Reading an antibody interface with an Ada metal-binding domain protein

The starting design is an antibody Fv, made of a VH and a VL domain, set against an Ada metal-binding domain-containing protein from Bacteroidales. Every structure and every change in binding described here comes from computation, not from laboratory measurement.

Target sequence: MDEKEKIQAILNRDSQYDGVFWYGVKSTGIVCKPSCSAKIPLLKNIELFDNVEDALKNLFKLIYIR

Starting design: VH: QVQLVQSGAEVKKPGSSVKVSCKASGGSISYDPISWVRQAPGQGLEWMGWIVIKYDATNYAQKFQGRVIITADESSNTAYMELNSLKSEDTAVYYCAKFAYLYDPSGYYTLADLLDIWGQGTMVTVSS VL: DIVLTQTPLSLPVSLGDQASISCRSSQSLLDSDGDNSVHWYLQKPGQSPKLLIYKASERASGVPDRFSGSGSGTDFTLKISRVEAEDLGVYFCSQGLQSPRVTFGAGTKLELK

Numbering runs sequentially along each chain. Binder residues carry a VH or VL label, and target residues are identified as such.

CDR-H2 lies along the target's N-terminal helix. VH Y55 rests on target E3 and I7, VH A57 on I7 and Q8, and VH W50 on Q8 and L11. VH D56 forms a salt bridge with target K4, while VH T58 and N59 hydrogen bond to target Q8 and N12, respectively. Nearby, VH Y31 covers target L43 and K44. CDR-H3 follows the target loop from K39 to L42, with a backbone hydrogen bond between VH L111 and target I40, and VH Y108 reaches target T28. VL D33 and D35 pair with the positive charge of target K39.

Each round applies one or more substitutions to the incumbent, the best design so far, and is compared with it.

1. With VH L114F, predicted binding is stronger, and the variant becomes the incumbent. Neither side chain at this CDR-H3 position makes steady contact with the target. Elsewhere, VL S99 gains a backbone hydrogen bond to target R13 and VL P100 meets target I40, while CDR-H3 loses some contact with target K39, I40 and L42. The larger ring may alter how the loop sits within the antibody, but the contacts alone do not explain the gain.

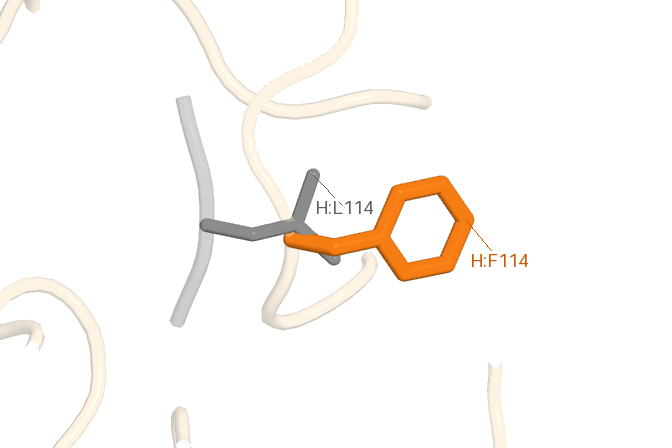
The site of VH L114F, with the old side chain in gray and the new one in orange; target residues, blue in these close-ups, are too distant to be drawn. The close-ups each come from a single predicted structure, whose polar contacts are dashed; the text follows the consensus of the predictions, so the two can differ.

2. VH P33V + Y109P is favored by the calculation, and both substitutions are carried forward. VH V33 packs against target L11, where proline had no steady contact. VH Y109 only grazed target L42, whereas P109 packs against it and forms a backbone-to-backbone hydrogen bond. VH T110 and L111 recover their contacts with target K39 and I40, though the VL contacts gained in round 1 lapse. Both new side chains plausibly suit their leucine partners, and proline may also stiffen the loop, but their contributions cannot be separated.

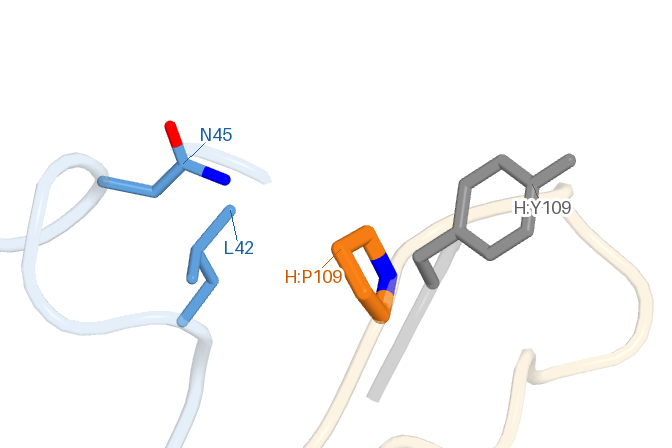
VH Y109P beside target L42 and N45.

3. VH S106R leaves predicted binding about the same, so the incumbent stays. Serine has no steady target contact, and the much longer arginine only brushes target T28. A charged side chain that finds no real partner appears to add little.

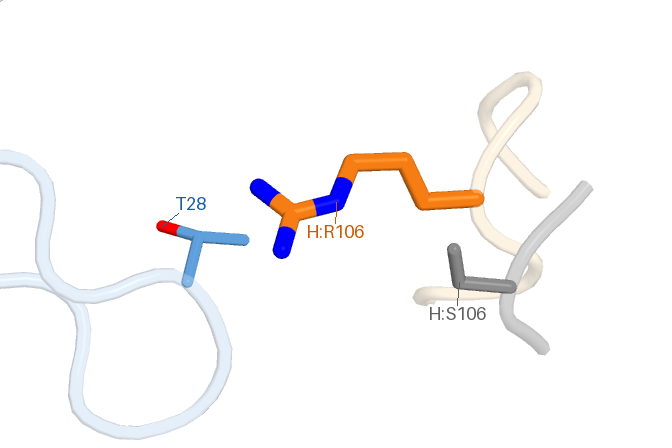
VH S106R with target T28.

4. For VL S32Q the calculation is essentially neutral, and serine is retained. VL S32 hydrogen bonds to the backbone of target S37; glutamine also hydrogen bonds to that residue and packs against it. One polar contact replaces another, which suggests that this site accepts either length.

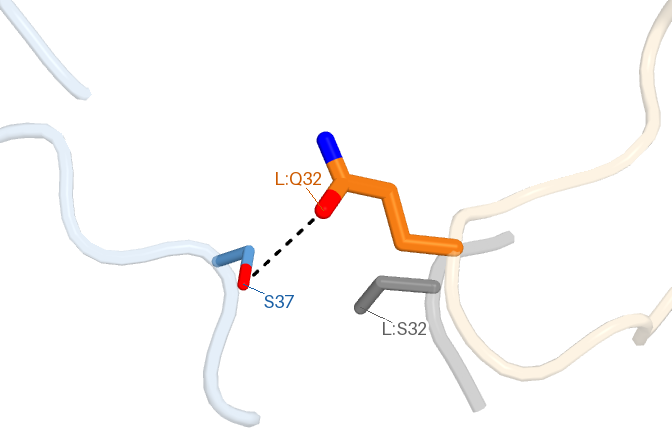
VL S32Q next to target S37.

5. The modelled interface improves with VH L102D + T110V + D113T and VL L30V, which together give the new incumbent. Only VH position 110 touches the target steadily, with valine lying against target K39 as threonine did. Exchanging a hydroxyl for a methyl may suit the hydrocarbon part of the lysine. VH Y108 now packs on target T28, VL S32 packs on target S37, and the salt bridge from VL D35 to target K39 is restored. The backbone hydrogen bond from VH P109 to target L42 is lost. The other substitutions could act through loop shape, but the gain belongs to the set.

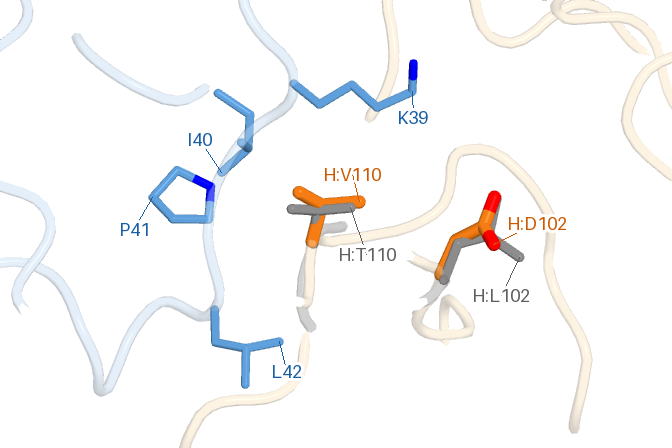
VH T110V and L102D with target K39, I40, P41 and L42.

6. VL D31A + S99N is predicted to bind more weakly and is set aside. In the incumbent, VL D31 forms a salt bridge with target K39, which alanine hardly reaches. VL N99 keeps the backbone hydrogen bond to target R13 and adds another hydrogen bond to it, while VL S32 stops packing on target S37. Removing a negative charge beside the lysine is a likely cost, although neither substitution is tested alone.

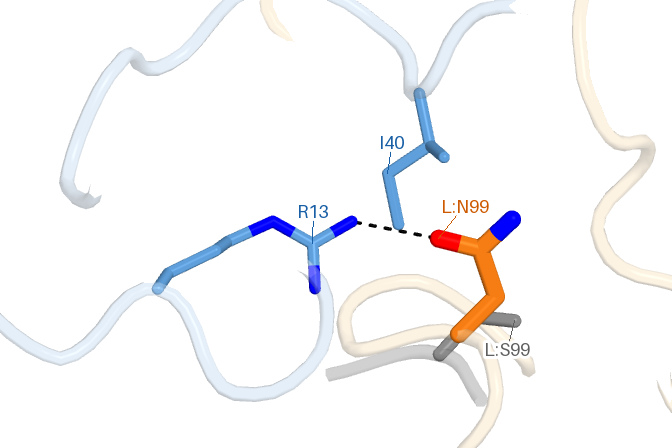
VL S99N with target R13 and I40.

7. The predicted effect of VH W50L is strongly negative, so tryptophan stays. Its broad ring spans target Q8 and L11, whereas leucine makes only glancing contact with L11. VH V52 and N59 pick up contacts with target L11, but VH Y31 loses target L43 and VL S32 loses target S37. Since this is a single substitution, the lesson is fairly direct: a hydrophobic side chain is apparently not enough without the size and flat surface to cover this part of the helix.

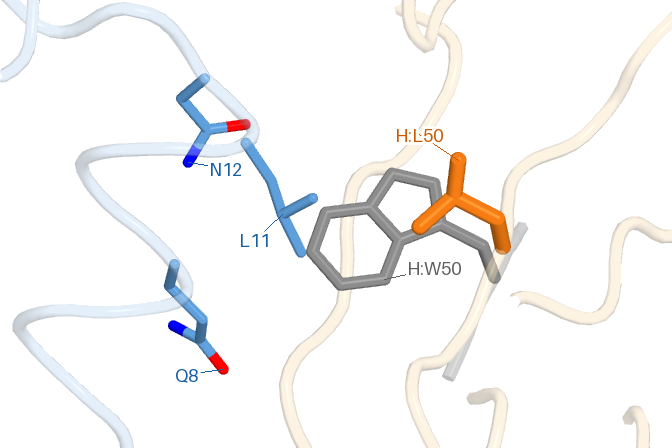
VH W50L against target Q8, L11 and N12.

8. VH Y55M + A57T is heavily disfavored by the calculation and is dropped. In the incumbent, VH Y55 and A57 both touch target I7, with E3 and Q8 on either side. The variant cannot be placed reliably on the target, so its contacts are unknown. Losing the aromatic ring could matter, as could putting a branched side chain where alanine sits close to the helix.

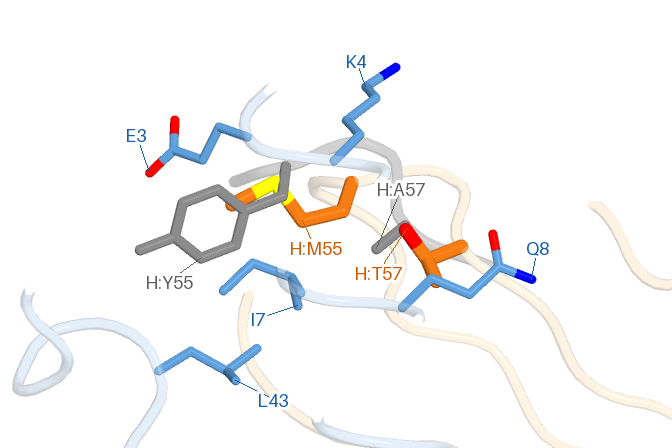
VH Y55M + A57T with target E3, K4, I7, Q8 and L43.

9. Predicted binding is much weaker for VH A57L + Y108D and VL D33E + S99N, and the incumbent stands. VH L57 reaches target K4 as well as I7 and Q8, but its neighbors suffer: VH W50 and T58 lose target Q8, and VH D56 trades its salt bridge with target K4 for a backbone hydrogen bond. VH D108 keeps target T28 but gives up S27. VL E33 preserves the salt bridge to target K39, and VL N99 again adds a hydrogen bond to target R13. The pattern suggests that leucine crowds the helix, though the other substitutions may share the blame.

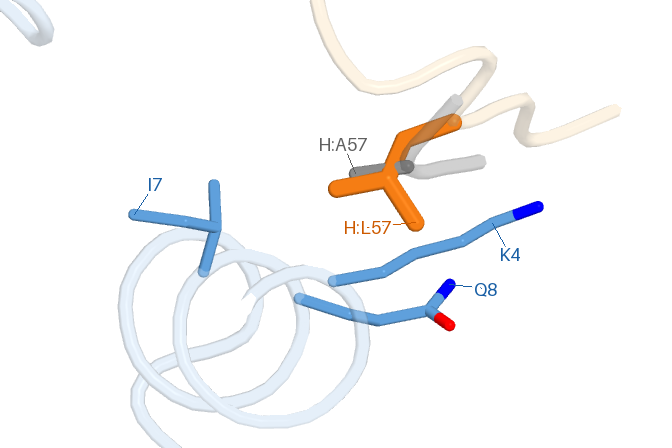
VH A57L against target K4, I7 and Q8.

10. With VH A57Y alone, the modelled interface deteriorates sharply, and alanine is kept. Tyrosine touches target K4 and L11 in addition to I7 and Q8, but the binder shifts on the target. VH W50 loses target Q8, and VH Y31 leaves target L43 and K44. New contacts from VH Y55 to target L43 and from VH D104 to target S27 and T28 do not compensate. A small side chain at VH position 57 probably lets the surrounding residues seat properly.

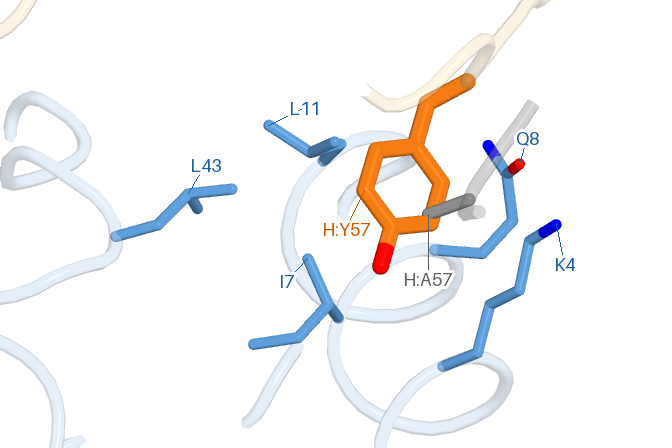
VH A57Y with target K4, I7, Q8, L11 and L43.

11. VH D102L + Y108T + P109Y + V110T is predicted to bind far more weakly and is not adopted. Apart from Y108T, these substitutions restore starting residues. VH T108 touches target T28 but no longer S27. VH Y109 packs on target L42 and makes the backbone hydrogen bond to it, so that bond does not require proline. VH T110 still meets target K39, and VH L102 remains out of steady contact. VL S32 stops packing on target S37, and VL S99 loses its hydrogen bond to target R13. These modest changes do not fully account for so large a drop.

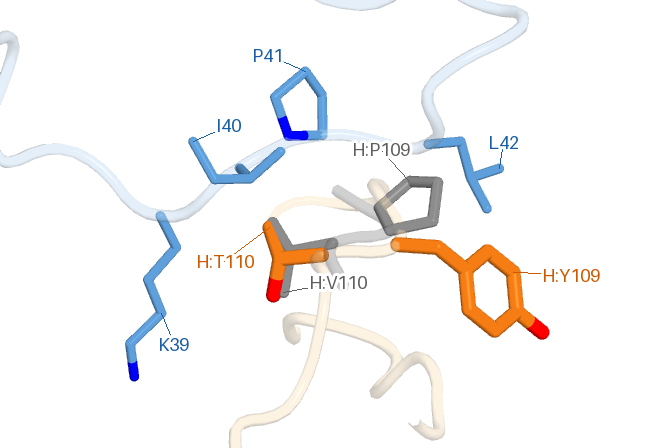
VH V110T and P109Y with target K39, I40, P41 and L42.

12. The calculation strongly disfavors VH Y55R + D56E + Y108R + P109H, leaving the incumbent in place. The replaced residues pack on target E3 and I7, pair with K4, cover S27 and T28, and rest on L42, respectively. No dependable binding arrangement emerges for the variant. Arginines may be poor replacements for tyrosine rings on a surface already rich in lysine, but CDR-H2 and CDR-H3 change together and the cause remains open.

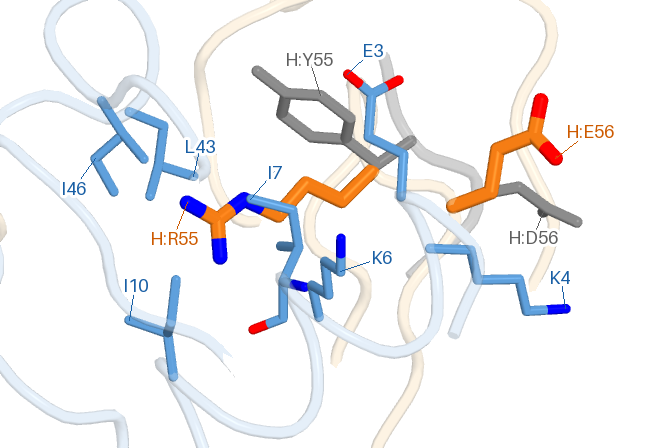
VH Y55R and D56E, laid onto the earlier design's pose, with target E3, K4, K6, I7, I10, L43 and I46.

13. For VH A57H with VL S99D, the predicted effect is large and negative, and neither is kept. The model finds no trustworthy placement, so we cannot tell whether aspartate pairs with target R13, to which VL S99 makes a backbone hydrogen bond. Histidine adds bulk where VH A57 meets target I7 and Q8. The result fits the crowding inferred for threonine, leucine and tyrosine, although only tyrosine is tested alone.

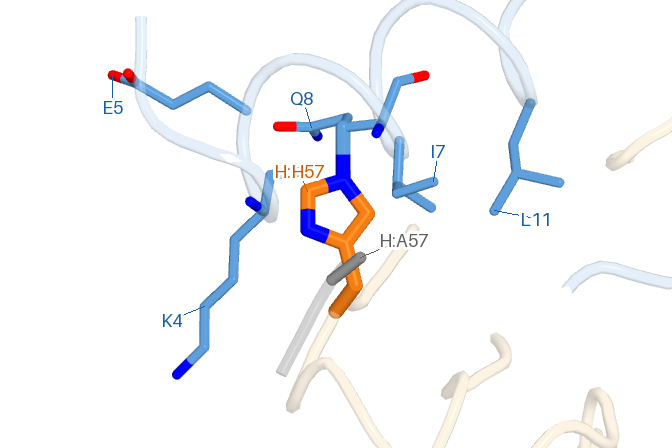
VH A57H with target K4, E5, I7, Q8 and L11.

14. VH Y31W makes no appreciable difference to predicted binding, and tyrosine remains. Both rings lie against target L43 and K44. Either aromatic seems able to cover the leucine and the lysine's hydrocarbon chain, with no evident benefit from the larger one.

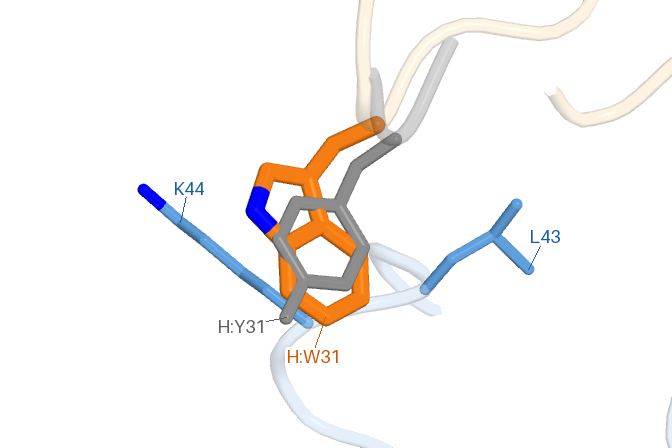
VH Y31W against target L43 and K44.

15. With VH Y31D + Y55Q + T58S and VL Q98S, predicted binding is far weaker, and the incumbent is unchanged. The variant's position on the target is too uncertain to assign contacts. In the incumbent, VH T58 makes a backbone hydrogen bond to target Q8, which serine could in principle keep, and VL Q98 only skims target R13. Removing the rings that cover target L43 and I7 therefore seems the likelier cause, though this is not isolated.

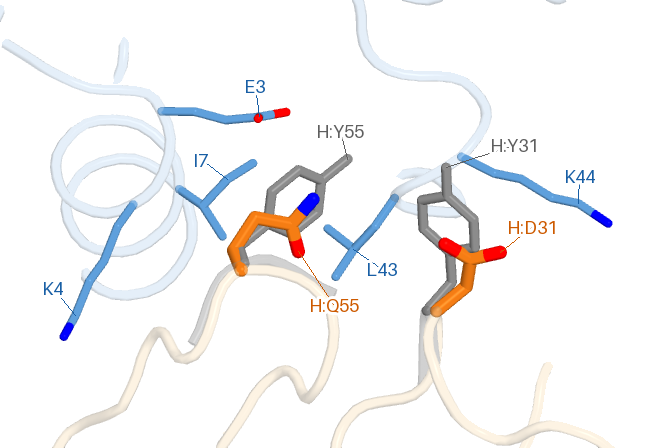
VH Y55Q and Y31D with target E3, K4, I7, L43 and K44.

The best design overall is the one from round 5, carrying VH P33V + L102D + Y109P + T110V + D113T + L114F and VL L30V. It is predicted to bind far more tightly than the starting design, and its interface is modelled with confidence.

Final design: VH: QVQLVQSGAEVKKPGSSVKVSCKASGGSISYDVISWVRQAPGQGLEWMGWIVIKYDATNYAQKFQGRVIITADESSNTAYMELNSLKSEDTAVYYCAKFAYDYDPSGYPVLATFLDIWGQGTMVTVSS VL: DIVLTQTPLSLPVSLGDQASISCRSSQSLVDSDGDNSVHWYLQKPGQSPKLLIYKASERASGVPDRFSGSGSGTDFTLKISRVEAEDLGVYFCSQGLQSPRVTFGAGTKLELK

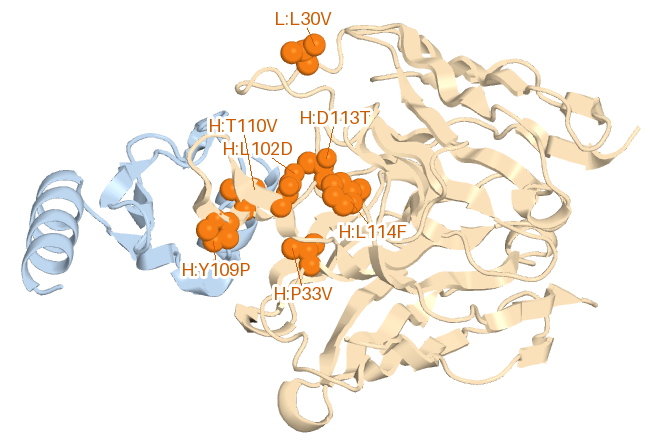
The whole final complex, with the target in pale blue, the binder in pale orange and the side chains that differ from the start as orange spheres.

For this target, the predictions favor a close fit along the helix bearing I7, Q8 and L11. The clearest preferences are a broad aromatic ring at VH W50 and a small side chain at VH A57, each supported by a single substitution. An aromatic at VH Y55 also appears useful, on evidence from combined changes, and VH D56 complements target K4. Over target L43 and K44, VH position 31 accepts tyrosine or tryptophan.

Along the target's K39 to L42 loop, the favored design places compact, nonpolar side chains at VH P109, V110 and L111, with VH Y108 covering target S27 and T28. VL D31, D33 and D35 surround target K39 with negative charge. Residues without steady target contact can matter too, as VH F114 shows. The predictions argue against enlarging VH A57 or shrinking VH W50 and, less directly, against replacing the interface tyrosines with non-aromatic residues or removing acidic groups near target K39.